# Designing a nanobody against a cupin type-2 domain-containing protein

The target is a cupin type-2 domain-containing protein from Gammaproteobacteria.

Target sequence: MSNYQKQDFGKMADISQYVFTPEGAPISIPGKLFLGDKLGLTSMEVSINKDEPGQGMPFFHKHSDNEEIYIFIGGKGEMAIDGKRFPVEEGSVVKVLPDADRSWWNTGSTDLLYIVVQASMNSLKASGIADGEITETAVPWG

Starting nanobody, numbered sequentially along its chain: QVQLVESGGGLVQAGGSLRLSCAASGSIASAMAAGWYRQAPGKQRELVAAIFRNGKTIYADSVKGRFTLSRDNAKNTVYLQMNSLKPEDTAVYYCNVMDARSYWGQGTQVTVSS

The two are predicted to dock like this:
């Protein structure tokens, strides 16, 4: 009975091998690795994503219930949300509400790498370290 | 606002070719992508092909090798060359330009007879 699970999914350069094919969809999306089922997540969904130069989401879409946060960890891109376009790059973080009509595209010469987290609106009950507790366990490294 | 007008649809025999054109009322040079979707009766609209601003293209698996997408920014026009047409390519074809919003044409009918 374990309170944690660790899985290694390989280097970011190799995530193109993961292909998401939504049931009933006319397209496969390479470079999209969903963690929810693989780790048995119950509170959020997380994807690790890579778009090659000149690639992107070829359609706009919305969500019904989940807010999302896009965390860009490499490369350069552009998002279009509700009639506004803006650049994104390493260190860019974009919160996207369910009804926002969004798409994005790699505008750089290297891979666009980003993590997307989705969770139900209004489900965050404590922020920062407010839900944390320091224990008396001694640290083993000094 | 961008208005899109498709042309070049029609009736063609299986194995034949058609060239669809989509003329935009304004510049499409800054668009994120442009391309074509299609919708057969009773089915959802599906991506056929898209070309990104840097010239990279994507194609649906069902049309790869038979269709060629190109864009002429000077003429604000997107083209779809459709070769080796099959009856299952029968659909209304819609031009799409992705800028800050998605813009759609009115659609042009393509009918492929066996």
């Amino acid at each position: 009975m374990s309170n944690y699970q660790k899985q290694d999914f390989g280097k970011m350069a190799d995530i193109s091998q993961y292909v998401f094919t939504p049931e009933g969809a006319p397209i496969s999306i390479p470079g999209k690795l969903f963690l929810g089922d693989k780790l048995g997540l119950t509170s959020m969904e997380v994807s690790i994503n890579k778009d090659e130069p000149g690639q992107g989401m070829p359609f706009f879409h919305k969500h019904s219930d989940n807010e999302e946060i896009y965390i860009f960890i490499g490369g350069k891109g552009e998002m279009a949300i509700d009639g506004k376009r803006f650049p994104v790059e390493e260190g860019s973080v974009v919160k996207v509400l369910p009804d926002a009509d969004r798409s994005w595209w790699n505008t750089g010469s290297t891979d666009l790498l980003y993590i997307v987290v989705q969770a139900s609106m209004n489900s965050l009950k404590a922020s920062g370290i407010a839900d944390g507790e320091i224990t008396e366990t001694a640290v083993p490294w000094g | 606002q961008v208005q899109l007008v498709e042309s070049g649809g029609g009736l063609v025999q299986a194995g034949g070719s058609l060239r669809l054109s989509c003329a935009a009322s304004g510049s499409i040079a800054s668009a994120m992508a442009a391309g074509w979707y299609r919708q057969a009766p009773g089915k959802q609209r599906e991506l056929v092909a898209a070309i990104f601003r840097n010239g990279k293209t994507i194609y649906a698996d069902s049309v790869k090798g038979r269709f060629t997408l190109s864009r002429d920014n000077a003429k604000n026009t997107v083209y779809l060359q459709m070769n080796s047409l099959k009856p299952e390519d029968t659909a209304v074809y819609y031009c799409n330009v992705m800028d800050a919003r998605s813009y759609w044409g009115q659609g042009t009918q393509v009918t492929v007879s066996s």

All structures and binding outcomes here are computed predictions, not measurements.

## Trial 1

Q: How does the binder fare with S30Y, I58T and A100Q?

A: It scores far below the starting design, which remains the incumbent. Binder S30 and A100 originally make backbone hydrogen bonds to target R85 and G83, while binder I58 rests on target P58. The variant has no reliable placement, so its contacts are unknown. Glutamine may crowd the spot where alanine meets target G83, K84 and R85.

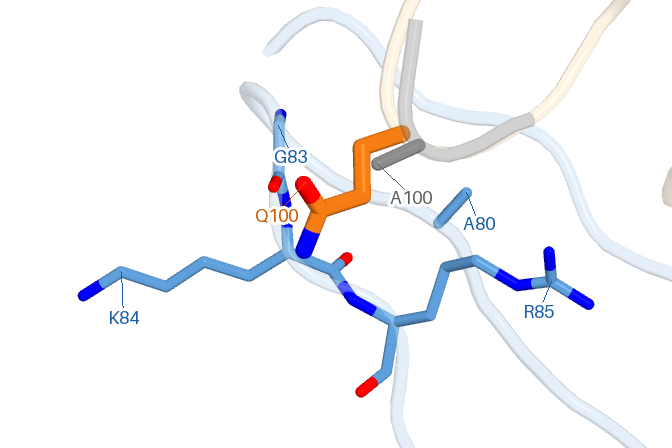
A100Q overlaid on the earlier pose near target G83, K84 and R85, with the old side chain gray, the new one orange and target residues blue. Only one of the repeated predictions is pictured each time, with dashes for its possible hydrogen bonds; the text follows the consensus of the predictions, so the two can differ.

## Trial 2

Q: What do M98Q, D99T and A100P do in the binder's CDR3 loop?

A: The variant scores far below the incumbent, and its position is uncertain. Binder M98, which lies against target P58, F59 and F60, becomes polar. Threonine cannot reproduce binder D99's salt bridge with target R85, and proline may disturb the backbone bond to target G83.

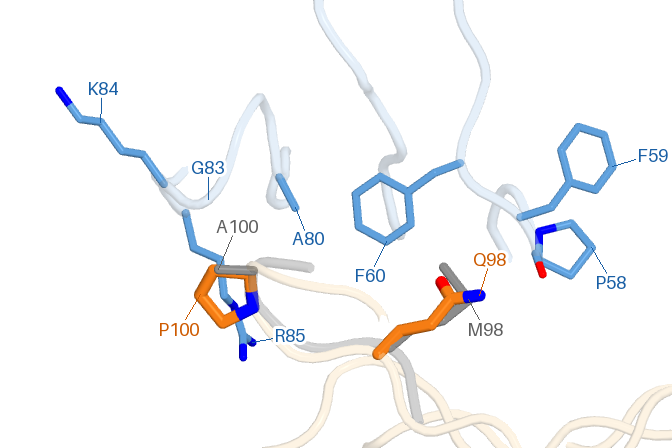
M98Q and A100P overlaid on the earlier pose, near target P58, F59, F60 and G83.

## Trial 3

Q: What follows from R53L and T57Q in the binder's CDR2?

A: This pair scores below the incumbent. Binder R53 touches target W105 but sits near the similarly charged target R85, while binder T57 only grazes target Q55. Leucine should remove that repulsion, so without a dependable new pose, the contacts do not explain the drop.

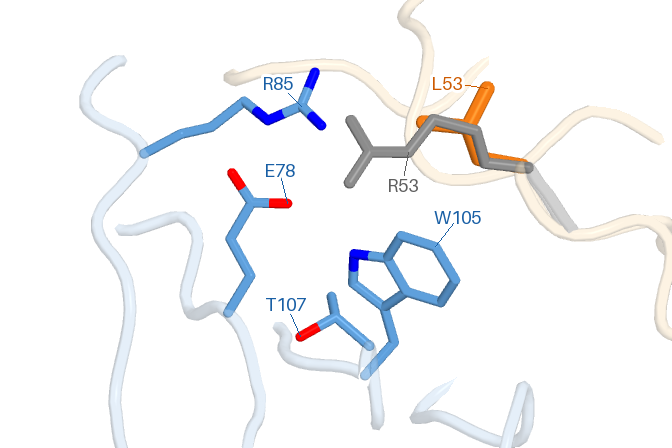
R53L beside target E78, R85, W105 and T107.

## Trial 4

Q: How does the binder respond to R53N and A100V?

A: It scores far below the incumbent and cannot be placed reliably. Asparagine offers target W105 less surface than arginine, and branched valine may fit poorly against target G83, K84 and R85. Either could contribute.

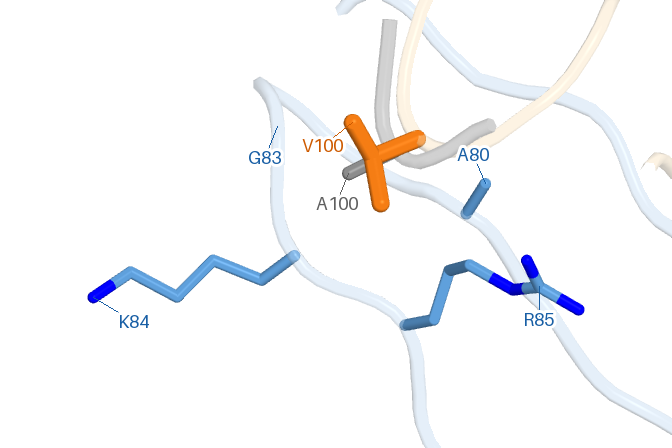
A100V beside target A80, G83, K84 and R85.

## Trial 5

Q: What happens with binder substitutions N54D and D99N?

A: The result scores far below the incumbent, with its geometry unresolved. Binder N54, which touches target G54, acquires a negative charge. Binder position 99 keeps roughly its shape but loses the charge that pairs with target R85, a plausible cost.

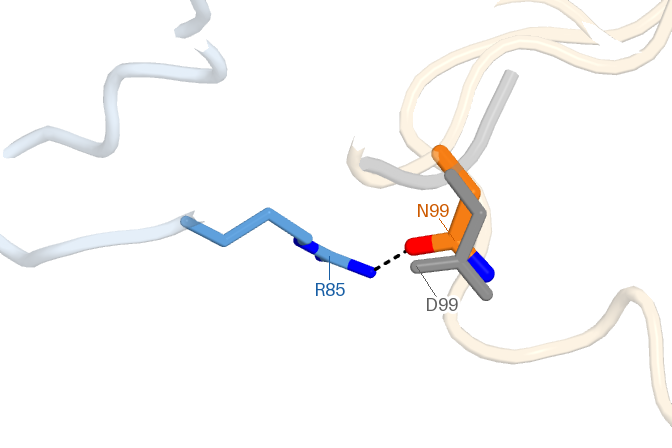
D99N beside target R85.

## Trial 6

Q: Where do T57S, D99G and A100I leave the binder?

A: It scores far below the incumbent, and no trustworthy pose emerges. Binder T57 has little contact to lose. Likelier causes are glycine removing the salt bridge to target R85 and isoleucine adding bulk beside target G83.

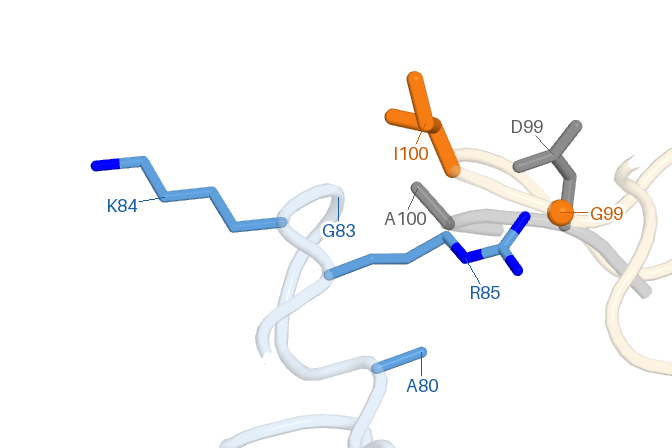
D99G and A100I overlaid on the earlier pose, near target G83, K84 and R85.

## Trial 7

Q: What if the binder carries F52Y and D99I?

A: This combination scores far below the incumbent, with uncertain contacts. Binder F52 nestles against target G54, Q55, G56 and W105, where an added hydroxyl may be hard to accommodate. Isoleucine, meanwhile, offers target R85 no opposite charge.

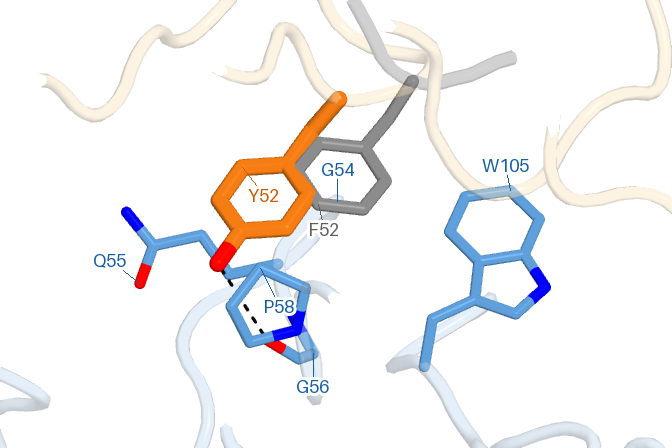
F52Y among target G54, Q55, G56, P58 and W105.

## Trial 8

Q: How do D99E and R101W affect the binder?

A: The variant scores below the incumbent, and its placement is doubtful. Glutamate keeps the charge but may reach too far for the original pairing with target R85. Tryptophan puts a rigid ring where binder R101 meets target G83, which could also matter.

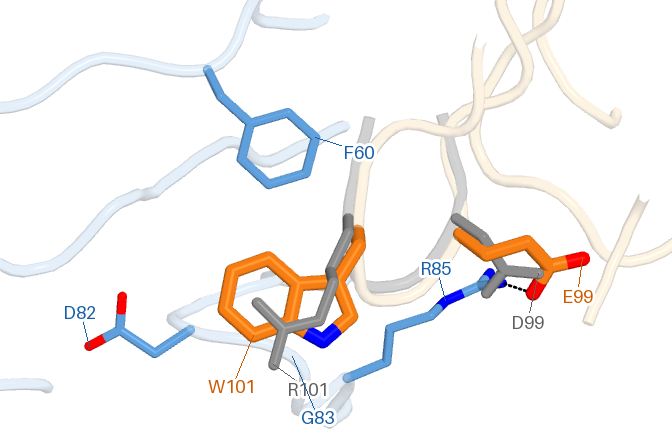
D99E and R101W near target F60, D82, G83 and R85.

## Trial 9

Q: What about D99S and R101E at the same binder positions?

A: These also score below the incumbent, again without a clear pose. Serine gives up the salt bridge to target R85, and glutamate might be repelled by target D82.

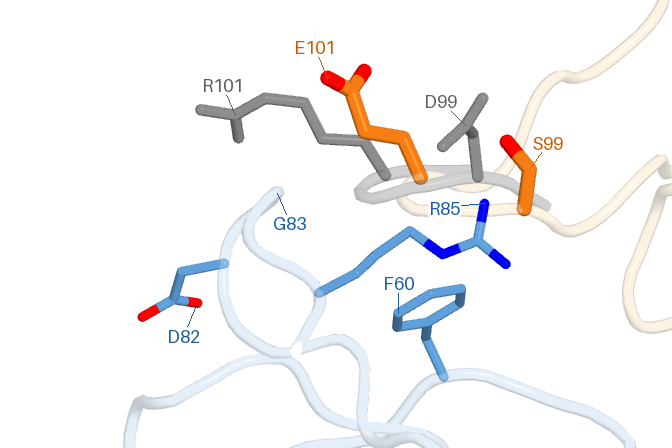
D99S and R101E near target F60, D82, G83 and R85.

## Trial 10

Q: What comes of M32F in the binder's CDR1 with N54R in CDR2?

A: The pair scores above the incumbent, and both substitutions carry forward. Binder M32 touches target A80, W104 and W105, whereas its replacement meets the target aromatics F60 and W105. Binder position 54 trades target G54 for W105 and T107, adding hydrogen bonds to the target backbone at T107 and G108. Aromatic packing and arginine's long reach may both help.

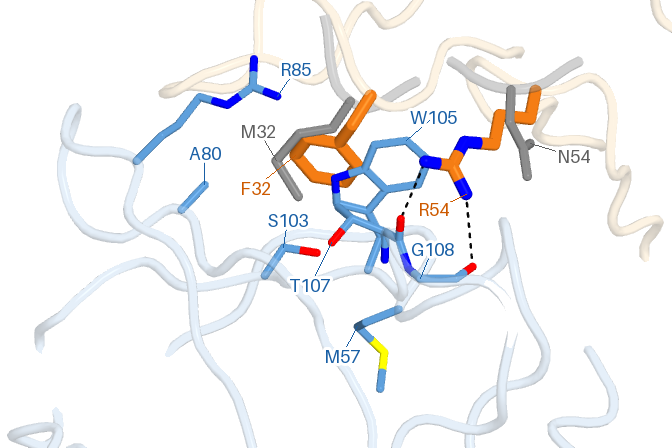
M32F and N54R near target A80, S103, W105, T107 and G108.

## Trial 11

Q: How does the binder do with F32S and F52L?

A: It scores far below the new incumbent and has no convincing placement. The binder's F32 and F52 rings both contact target W105, with the former also reaching target F60 and the latter the target loop around G56. Smaller side chains probably leave these surfaces poorly covered.

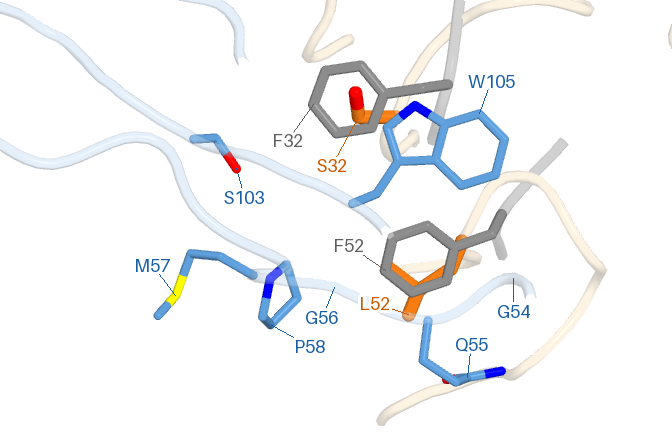
F32S and F52L near target G54, Q55, G56, P58 and W105.

## Trial 12

Q: What is the effect of S30N, R53I and K56Y on the binder?

A: This design scores far above the incumbent and replaces it. Binder N30 retains the backbone bond to target R85. Binder I53 still touches target W105, without placing a positive charge near target R85. Binder Y56 keeps target Q55 but, like binder F52, loses target G54, while binder F32 gains target A80. Relief of repulsion may contribute, but it cannot be the whole explanation, since the R53L and R53N variants also remove that charge.

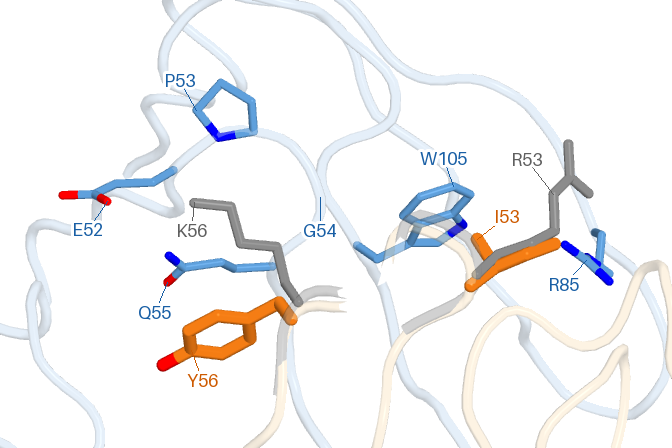
R53I and K56Y near target G54, Q55, R85 and W105.

## Trial 13

Q: What happens when the binder takes I53N and D99Y?

A: It scores far below the incumbent, leaving its contacts uncertain. A polar amide replaces the hydrophobic side chain against target W105, and tyrosine cannot supply the salt bridge to target R85. Both are plausible losses.

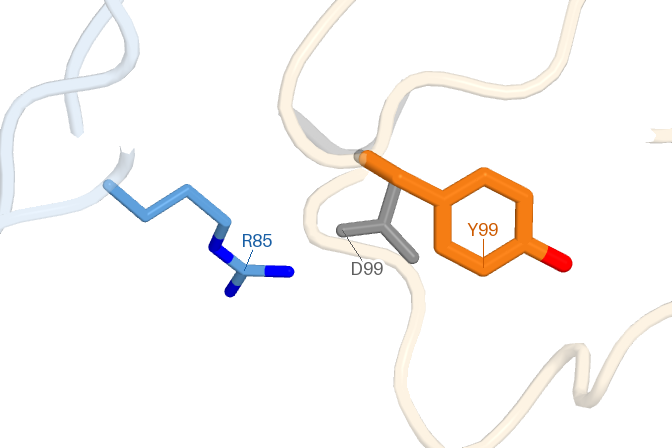
D99Y overlaid on the earlier pose beside target R85.

## Trial 14

Q: How does a binder with N30S and I58T compare?

A: It scores about level with the incumbent, which stays. Binder position 30 keeps its backbone bond to target R85, suggesting that serine and asparagine serve similarly. Binder position 58 exchanges target P58 for target I27, perhaps an even trade.

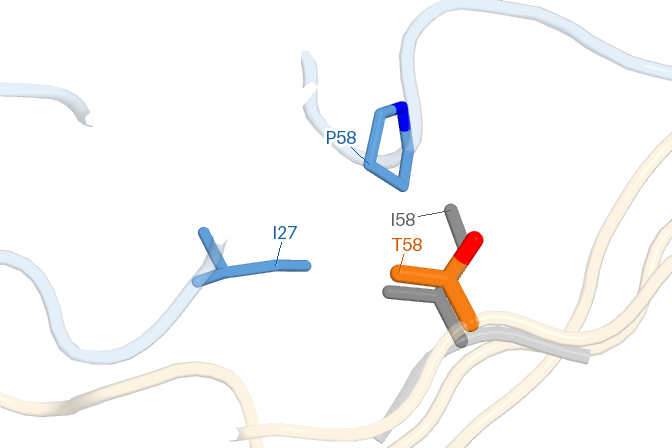
I58T beside target I27 and P58.

## Trial 15

Q: What do binder substitutions F52Y and R101P bring?

A: Together they score far below the incumbent, with no dependable pose. In the incumbent, binder R101 hydrogen-bonds to the backbone of target D82, and proline has no donor for that bond. Tyrosine may again fit poorly where binder F52 meets target Q55 through P58 and W105.

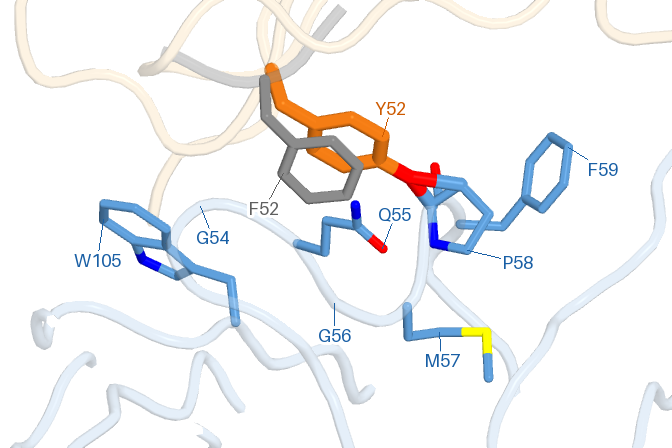
F52Y among target Q55, G56, M57, P58 and W105.

## Trial 16

Q: How do F52R and R54K play out in the binder?

A: The variant scores far below the incumbent. Binder R52 touches target G54 and W105, giving up target Q55 through P58. Binder K54 touches target G108 without arginine's hydrogen bonds. Binder F32 leaves target F60 for E78, R85 and T107, while binder L47 and I53 lose target P58 and W105, respectively. These changes suggest a broadly shifted interface.

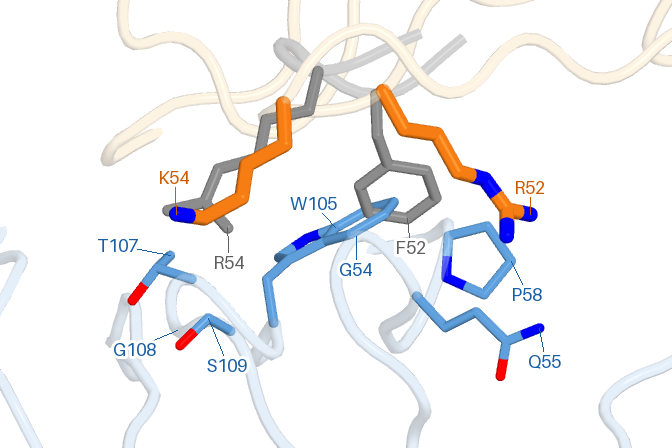
F52R and R54K near target G54, P58, W105, T107 and G108.

## What this target wants from a binder

The best design comes from trial 12 and carries S30N, M32F, R53I, N54R and K56Y. It scores far above the start, with a moderately confident predicted interface.

Final sequence: QVQLVESGGGLVQAGGSLRLSCAASGSIANAFAAGWYRQAPGKQRELVAAIFIRGYTIYADSVKGRFTLSRDNAKNTVYLQMNSLKPEDTAVYYCNVMDARSYWGQGTQVTVSS

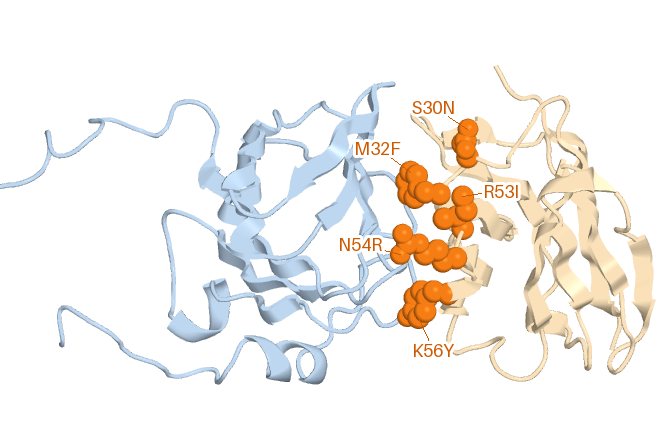
The final complex, with the target pale blue, the binder pale orange and side chains that differ from the start as orange spheres.

The predictions favor hydrophobic cover for target W105 and the loop through P58 and F60, supplied by binder F32, F52, I53 and M98, with L47 and I58 alongside. Around this patch they favor polar partners: binder R54 for the target backbone at T107 and G108, binder D99 for target R85, and binder R101 for the backbone of target D82. A small alanine at binder position 100 appears to suit backbone pairing with target G83. Binder positions 30 and 58 seem to tolerate serine and threonine, respectively.

The predictions argue against replacing the binder's D99, enlarging its A100, or exchanging its F52 for tyrosine, leucine or arginine. Because every trial combines substitutions, each single-position preference remains an inference.